# Designing a nanobody against a DUF3791 protein

The target is a DUF3791 domain-containing protein from Bacillota, possibly just one domain of it.

Target sequence: MHMKQMNRTNPVIMDYYDRKVIEMIMDKYGIPEFEAIDRFLSSQTHEWLEDRECGMYYFNEMAIFEMWEVEMITGDARNAPCLREDAE

Starting nanobody: QVQLVESGGGLVQAGGSLRLSCAASGSISSFNIMGWYRQAPGKERELVAAITSGGVAVYADSVKGRFTISRDNAKNTVYLQMNSLKPEDTAVYYCNFRQFLLRGRGTYEDNYWGKGTPVTVSS

Predicted complex (target, then binder):
Amino acid sequence: MHMKQMNRTNPVIMDYYDRKVIEMIMDKYGIPEFEAIDRFLSSQTHEWLEDRECGMYYFNEMAIFEMWEVEMITGDARNAPCLREDAE
Amino acid sequence: QVQLVESGGGLVQAGGSLRLSCAASGSISSFNIMGWYRQAPGKERELVAAITSGGVAVYADSVKGRFTISRDNAKNTVYLQMNSLKPEDTAVYYCNFRQFLLRGRGTYEDNYWGKGTPVTVSS
């Protein structure tokens, strides 16, 4: 599996979102850190966030967390919005 | 292991109300999702409403404003209040319980279904 490097969200921005959302999952749901990491990093919400062309880094971390919660309920990628289709 | 005990349902006239309950017991993680799906004869099972252990709920468009899902985490019990019932709501309603367990190779989904509770709405 390979994605071009220029299509990925900046690693510093990703580190911020990863830390904040994982903390919110742990705080709200009380699950162990390894579980929260695995569930978020493997999610479609995280995949869209990492895809720079989706523009999800314009959402604050609370909105990303809410998108993840809806994804856990529905399982449908269409409930994890990608608001941008900027240039290839 | 998780066991589900469903209650409620039955026959009601259009415009009436019913309340479904589903209690979960067993090995329950702090993050879980409970709710109902329904299946009418000749149709596919569809989501009606579901709610996380943290209180986030999703509803099918066809039931928004009429049905309310809630839960009591101390009892691991979820409730579906169904108001303004229509003949189109006639179906078997299945309680669903999902939780995610961490395993060495990643997340594992633990998924349980109730036996189903018939609901008939007569015109």
């Amino acid at each position: 599996m390979h994605m071009k490097q220029m299509n990925r969200t900046n690693p510093v921005i990703m580190d911020y979102y990863d830390r904040k959302v994982i903390e919110m999952i742990m705080d709200k749901y009380g699950i162990p850190e390894f579980e929260a990491i695995d569930r978020f990093l493997s999610s479609q919400t995280h995949e869209w966030l990492e895809d720079r062309e989706c523009g999800m880094y314009y959402f604050n971390e609370m909105a990303i967390f809410e998108m993840w919660e809806v994804e856990m309920i529905t399982g449908d990628a269409r409930n994890a919005p990608c608001l941008r289709e900027d240039a290839e | 292991q998780v066991q589900l005990v469903e209650s409620g349902g039955g026959l009601v006239q259009a415009g009436g109300s019913l309340r479904l309950s589903c209690a979960a017991s067993g090995s329950i993680s702090s993050f879980n999702i409970m709710g109902w799906y329904r299946q009418a004869p000749g149709k596919e099972r569809e989501l009606v409403a579901a709610i996380t252990s943290g209180g986030v709920a999703v509803y099918a468009d066809s039931v928004k404003g009429r049905f309310t899902i809630s839960r009591d985490n101390a009892k691991n019990t979820v409730y579906l209040q169904m108001n303004s019932l229509k003949p189109e709501d006639t179906a078997v309603y299945y309680c669903n319980f999902r939780q995610f367990l961490l395993r060495g190779r990643g997340t594992y989904e633990d998924n349980y279904w109730g036996k189903g509770t018939p609901v008939t709405v007569s015109s």

The site is mostly helical. One stretch runs from the target's Lys28 to Arg39 and includes a short loop; another runs from Glu66 to Arg84. Every structure and outcome here is a computed prediction, with no laboratory measurement behind it.

Each step mutates the parent, the best nanobody so far. Residues are numbered sequentially along each chain, without an antibody scheme.

## 1. Tyr108Phe

The binder's Tyr108, in CDR3, has no lasting contact with the target. Does its hydroxyl matter?

Result: The variant scores about level with the parent, which stays. Phenylalanine makes no stable contact either.

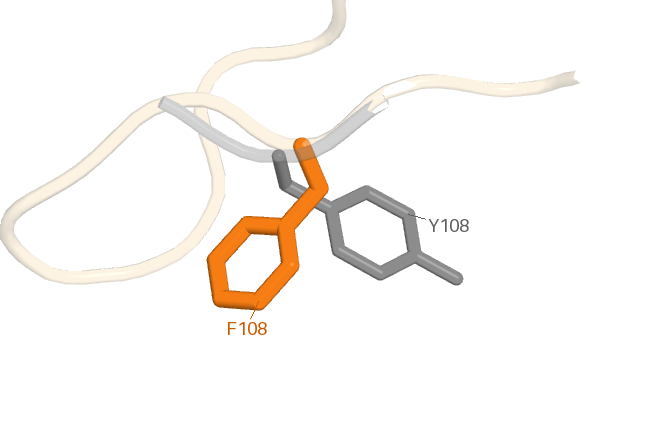
Tyr108Phe, with no target residue near enough to draw; close-ups show old side chains in gray, new ones in orange and target residues in blue. The close-ups each come from a single predicted structure, whose polar contacts are dashed; some don't hold up in repeat predictions, and the text doesn't count them.

## 2. Gly54Ser and Phe100Pro

In CDR2, Gly54 grazes the target's Lys28 and Tyr29. In CDR3, Phe100 rests against the target's Arg39 and hydrogen-bonds to it through the backbone. What happens when both change?

Result: The pair scores far below the parent, with no reliable placement on the target. Both mutations restrict backbone shape, but either could be responsible.

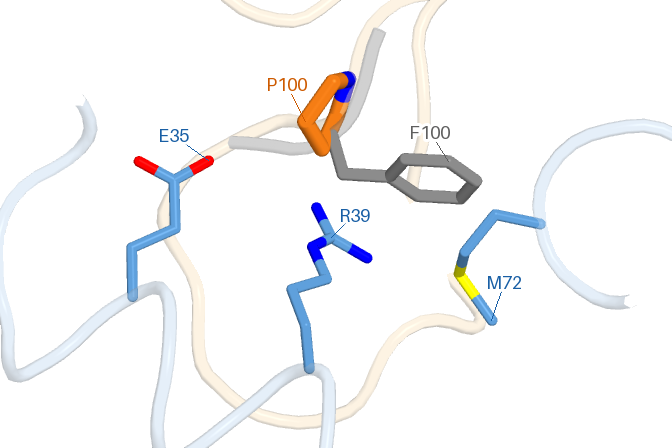
Phe100Pro with the target's Glu35, Arg39 and Met72.

## 3. Gly54Ser

What does serine do alone, where Gly54 brushes the target's Lys28 and Tyr29?

Result: It is predicted to be severely damaging, again leaving the pose uncertain. The loop may need glycine's backbone freedom or lack room for a side chain. This mutation suffices to explain step 2, so proline's effect remains unknown.

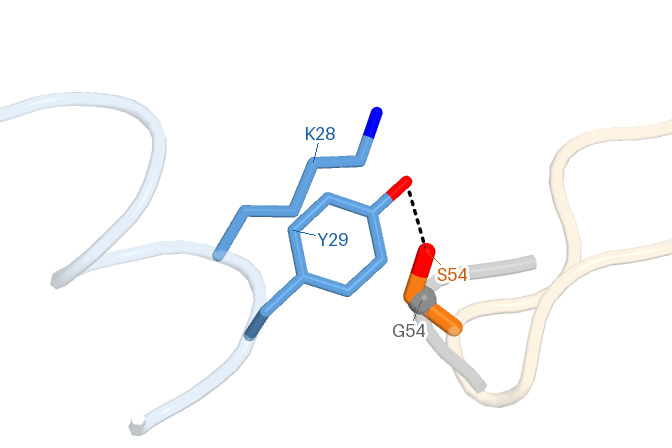
Gly54Ser beside the target's Lys28 and Tyr29.

## 4. Val58Trp

Val58 in CDR2 lies against the target's Ile73 and Thr74. How does a much larger side chain fare?

Result: The variant outperforms the parent in silico and replaces it. Tryptophan meets the same residues, probably covering more of their nonpolar surface.

Elsewhere, the binder's Leu47 reaches the target's Thr74, and its Thr107 gains contact with Glu35 and a hydrogen bond to Arg39. That arginine loses its contact with the binder's Phe31 and its bond to Phe100's backbone.

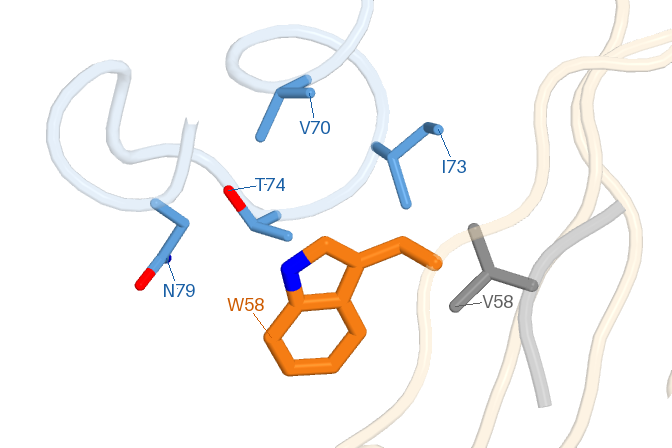
Val58Trp with the target's Val70, Ile73, Thr74 and Asn79.

## 5. Phe100Glu

The binder's Phe100 leans on the target's positively charged Arg39. What would a negative charge do here?

Result: Glutamate is predicted to diminish binding. It touches Arg39 and restores the backbone hydrogen bond, but forms no salt bridge. Meanwhile, the binder's Thr107 loses contact with the target's Glu35 and its hydrogen bonds to Asp38. An acid may sit poorly near these acidic residues.

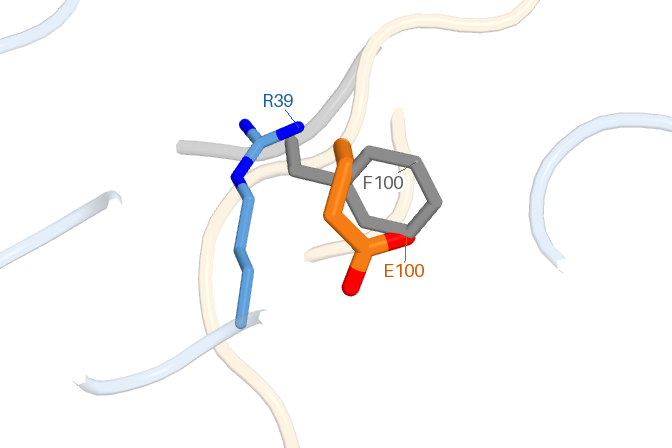
Phe100Glu next to the target's Arg39.

## 6. Ser53Asn

Ser53 in CDR2 only skims the target's Tyr29. What comes of a somewhat larger polar residue?

Result: The variant scores far below the parent. Asparagine sits more fully against Tyr29, but the binder's Thr107 loses its packing and backbone bond with the target's Asp38. Extra bulk may shift the whole nanobody, trading a local contact for distant ones.

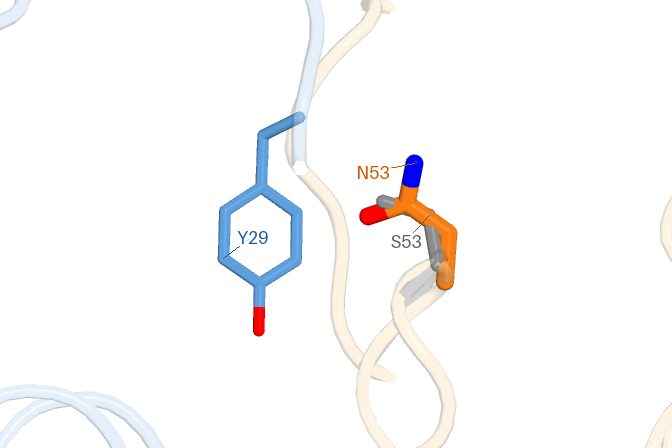
Ser53Asn beside the target's Tyr29.

## 7. Phe31Ile

Phe31 in CDR1 nestles among the target's Tyr29, Trp68 and Met72. Is a branched hydrophobic side chain equivalent to the ring?

Result: Isoleucine underperforms in silico. It keeps Tyr29 and Met72 and touches the target's own Ile31, but loses Trp68. The binder's Leu47 and Thr107 also shed contacts, although its Thr52 and Phe100 reach Met72. The ring probably fills this aromatic niche better.

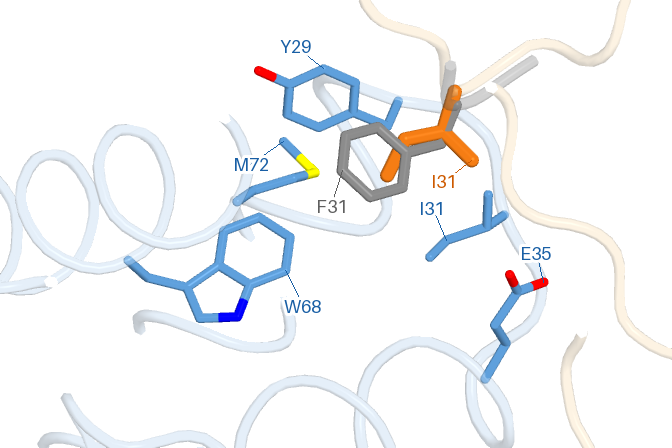
Phe31Ile with the target's Tyr29, Ile31, Glu35, Trp68 and Met72.

## 8. Ala50Leu and Gly106Leu

Ala50 in CDR2 lightly touches the target's Ile73, and Gly106 in CDR3 skirts its Phe34 and Asp38. What do two leucines bring?

Result: Together they are predicted to be highly damaging, and no dependable pose emerges. Crowding or lost loop flexibility could explain this, though neither mutation is tested alone.

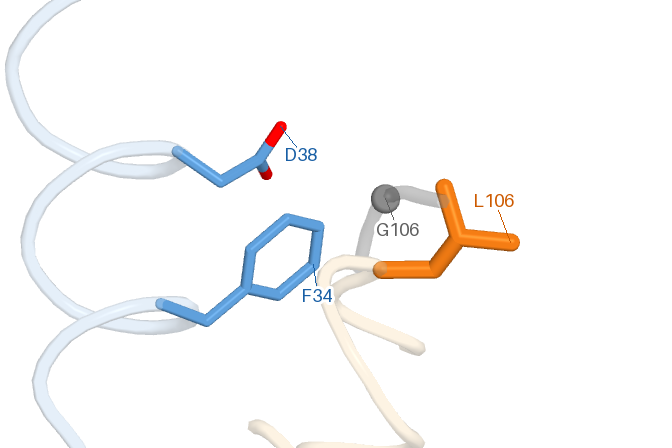
Gly106Leu, overlaid on the parent's pose, with the target's Phe34 and Asp38.

## 9. Arg105Ser

Arg105 in CDR3 makes glancing contact with the target's Phe34 and Asp38. How much does its long, charged side chain count?

Result: Serine is predicted to be tolerated, with no clear gain, so the parent stays. Only a faint contact with Phe34 remains. Despite the nearby acid, arginine apparently contributes little.

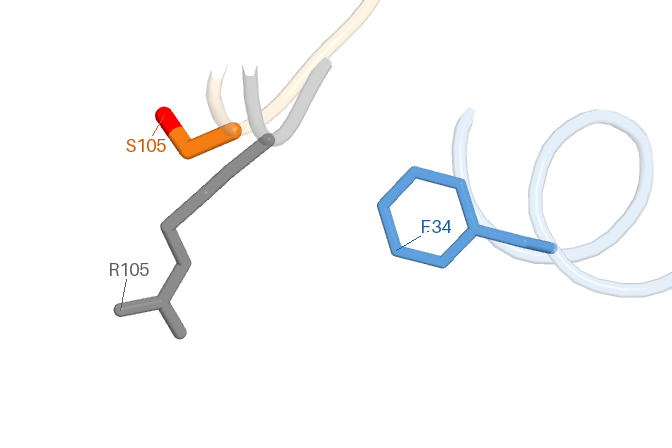
Arg105Ser near the target's Phe34.

## 10. Ile33Thr and Thr107Ala

Ile33 in CDR1 presses against the target's Met72 and Ile73. The binder's Thr107 touches Glu35 and hydrogen-bonds to Asp38 and Arg39. What follows when both shrink?

Result: The variant falls far below the parent's score and cannot be placed reliably. One mutation removes hydrophobic surface and the other a hydrogen-bonding hydroxyl; either loss could matter.

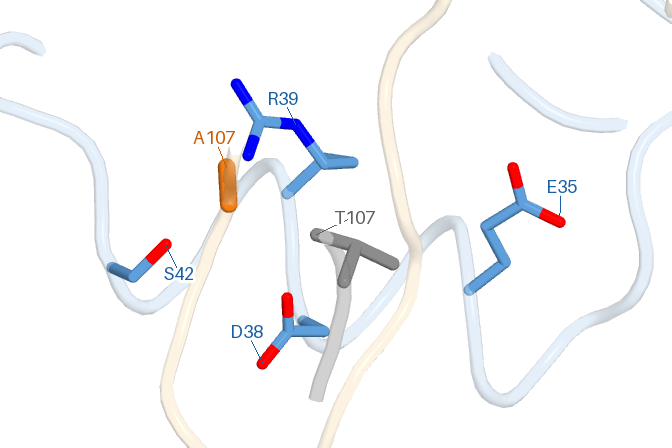
Thr107Ala, superimposed on the parent's pose, with the target's Glu35, Asp38, Arg39 and Ser42.

## 11. Arg98Asp

Arg98 in CDR3 hydrogen-bonds to the backbone of the target's Met72 and Ile73. What does reversing its charge do?

Result: Predicted binding diminishes sharply, and the pose becomes uncertain. Arginine likely donates hydrogen bonds to carbonyls near the helix's end. Aspartate is shorter, and its charged side chain cannot donate them.

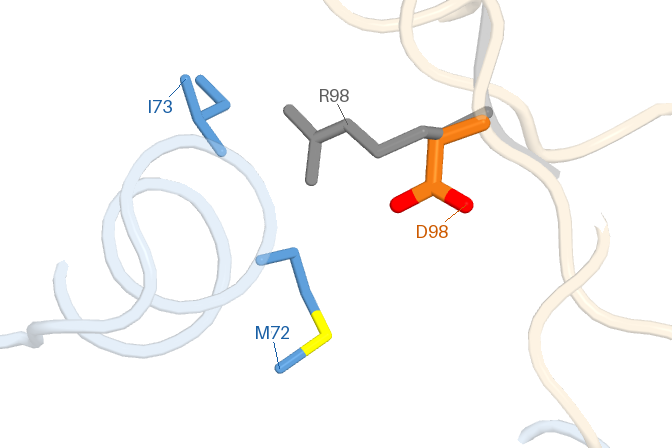
Arg98Asp with the target's Met72 and Ile73.

## 12. Ser53Lys and Trp58Leu

The binder's Ser53 grazes the target's Tyr29, while its Trp58 covers Ile73 and Thr74. How does enlarging one and shrinking the other play out?

Result: The pair underperforms badly in silico, with no trustworthy pose. Lysine may crowd position 53, as asparagine seemed to, and leucine gives up the broad ring. Their effects cannot be separated.

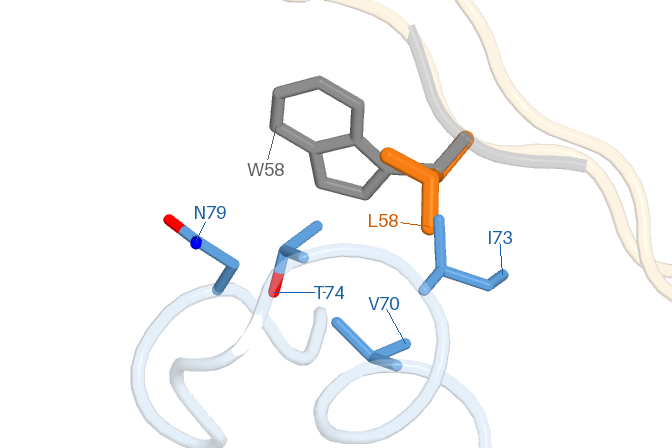
Trp58Leu, laid over the parent's pose, with the target's Val70, Ile73, Thr74 and Asn79.

## 13. Tyr108Phe

The binder's Tyr108 still has no lasting target contact. What does the mutation from step 1 do in a parent carrying Trp58?

Result: This time it scores above the parent and is carried forward. Phenylalanine makes no stable contact either, so the contacts do not explain the gain. A mutation's effect may depend on its background.

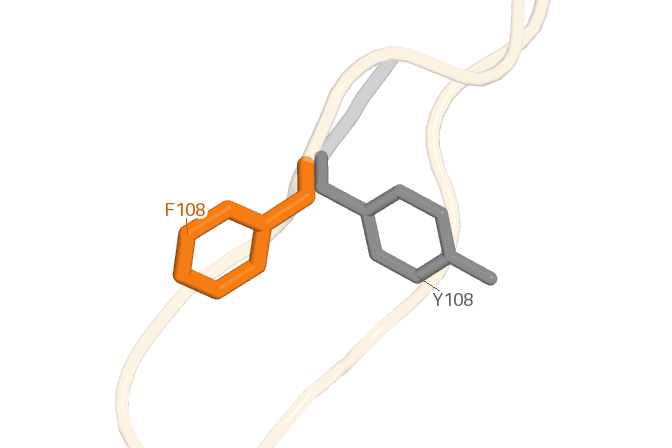
Tyr108Phe, with no target residue close enough to show.

## 14. Val56Leu and Leu102Ser

Val56 in CDR2 rests on the target's Glu69, and Leu102 in CDR3 on its Phe34 and Glu35. What if the first lengthens and the second turns polar?

Result: The pair is predicted to be advantageous and becomes the parent. Leu56 stays on Glu69, while Ser102 keeps both neighbors and adds a hydrogen bond to Glu35. A hydroxyl plausibly suits that acid, but neither mutation can claim the credit alone.

The binder's Phe31 also reaches the target's Ile31, Trp58 reaches Val70, and Leu101's backbone bonds to Arg39. Thr107 loses its backbone bond to Asp38.

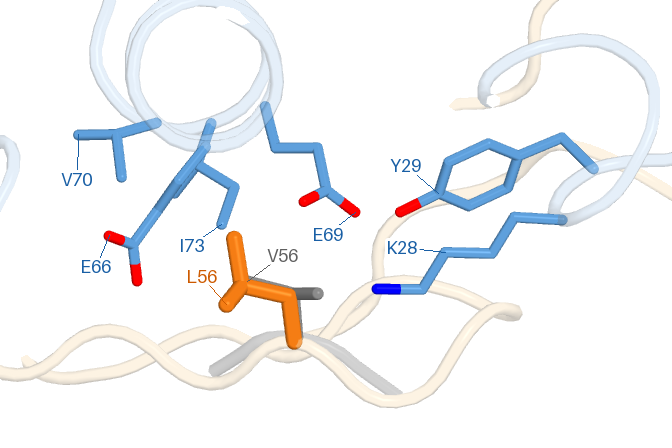
Val56Leu with the target's Lys28, Tyr29, Glu66, Glu69, Val70 and Ile73.

## 15. Ile33Met and Phe100Leu

The binder's Ile33 sits against the target's Met72 and Ile73, and its Phe100 now touches both Arg39 and Met72. How do other hydrophobic shapes compare?

Result: The variant scores far below the parent. Met33 keeps both partners, but Leu100 loses Met72, and the binder's Thr107 no longer rests against Asp38. Shape seems to matter beyond hydrophobicity, at one position or both.

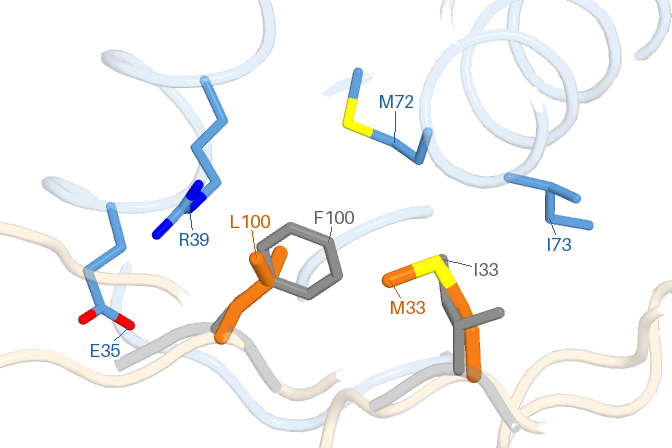
Phe100Leu and Ile33Met with the target's Glu35, Arg39, Met72 and Ile73.

## 16. Phe108Thr

In this parent, the backbone of the binder's Phe108 hydrogen-bonds to the target's Arg39. Does the side chain's identity matter?

Result: Threonine is predicted to diminish binding. It only brushes Arg39, while the binder's Phe100 loses Met72 and its Thr107 loses packing and a hydrogen bond with Asp38. The aromatic ring may help hold CDR3 in shape.

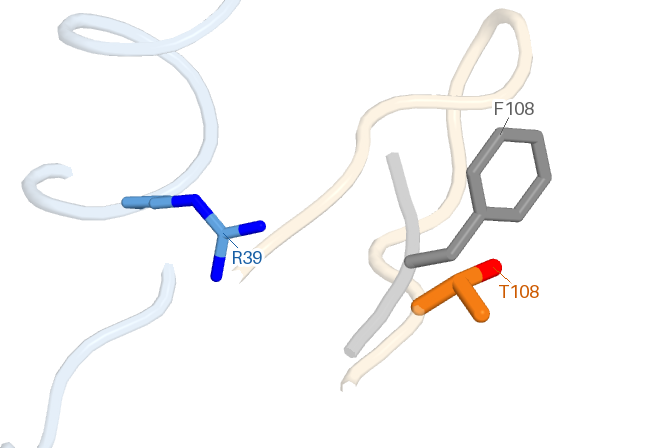
Phe108Thr near the target's Arg39.

## 17. Ser53Pro

The binder's Ser53 remains in light contact with the target's Tyr29. How does a compact, rigid residue behave here?

Result: Proline underperforms by a wide margin in silico, leaving no reliable pose. As with asparagine and lysine, the likely explanation is that this turn tolerates little change in bulk or geometry.

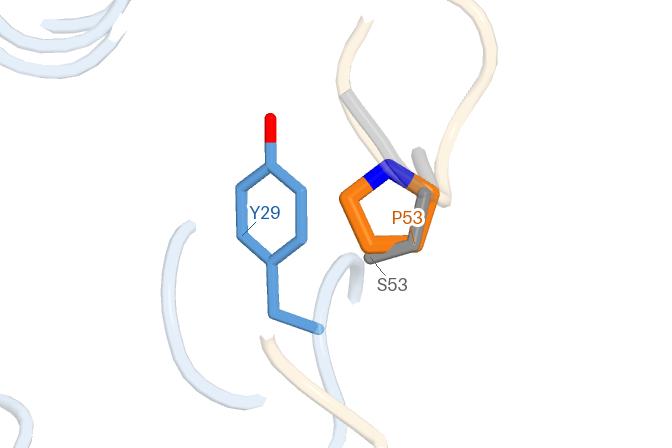
Ser53Pro beside the target's Tyr29.

## 18. Ile33Glu and Leu101Asp

The binder's Ile33 contacts the target's Met72 and Ile73, and Leu101 in CDR3 bonds to Arg39 through its backbone. What do two acids do?

Result: They are predicted to be severely damaging, and the placement is uncertain. Glu33 would put charge against a hydrophobic patch, and Asp101 adds it near an already acidic helix. Either could be the cause.

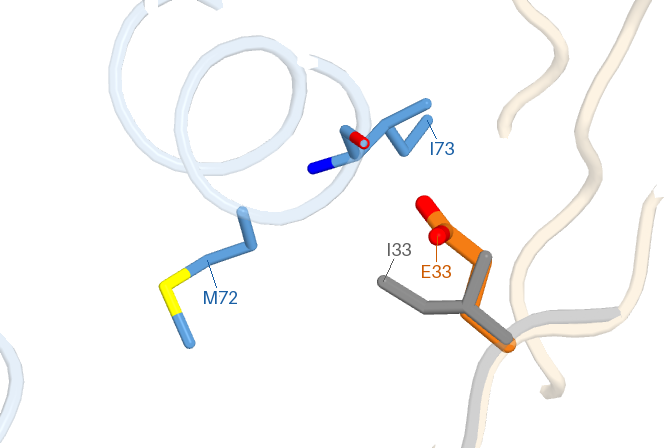
Ile33Glu, overlaid on the parent's pose, with the target's Met72 and Ile73.

## What the target wants

The best design comes from step 14 and carries Val56Leu, Val58Trp, Leu102Ser and Tyr108Phe. It scores far above the starting nanobody, and its interface is predicted with confidence.

Final sequence: QVQLVESGGGLVQAGGSLRLSCAASGSISSFNIMGWYRQAPGKERELVAAITSGGLAWYADSVKGRFTISRDNAKNTVYLQMNSLKPEDTAVYYCNFRQFLSRGRGTFEDNYWGKGTPVTVSS

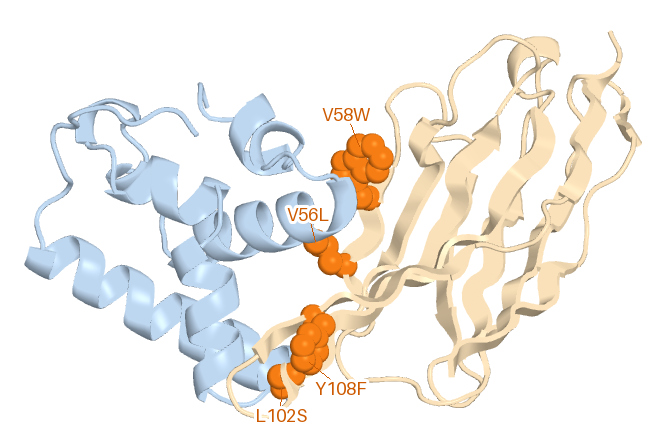
The final complex, with the target in pale blue, the binder in pale orange and side chains that differ from the start as orange spheres.

The predictions favor broad hydrophobic cover. The binder's Phe31 fits among the target's Tyr29, Ile31, Trp68 and Met72, and its Trp58 spreads across Val70, Ile73, Thr74 and Asn79. Ile33 lies on Met72 and Ile73, and Phe100 spans Arg39 and Met72, though Ile33 is changed only in paired mutations.

They also favor well-placed hydrogen bonds: from the binder's Arg98 to the backbone of the target's Met72 and Ile73, and from small hydroxyl residues, Ser102 and Thr107, to Glu35 and Asp38. The backbone at binder positions 101 and 108 engages Arg39, with phenylalanine preferred at 108. The binder's Ser30 and Thr52 bond to Tyr29 and its Asp61 pairs with Arg84, but these go untested.

The predictions argue against replacing the binder's Ser53 or Gly54, placing acids at 98 or 100, and giving up the rings at 31 or 108. Position 105 appears more forgiving.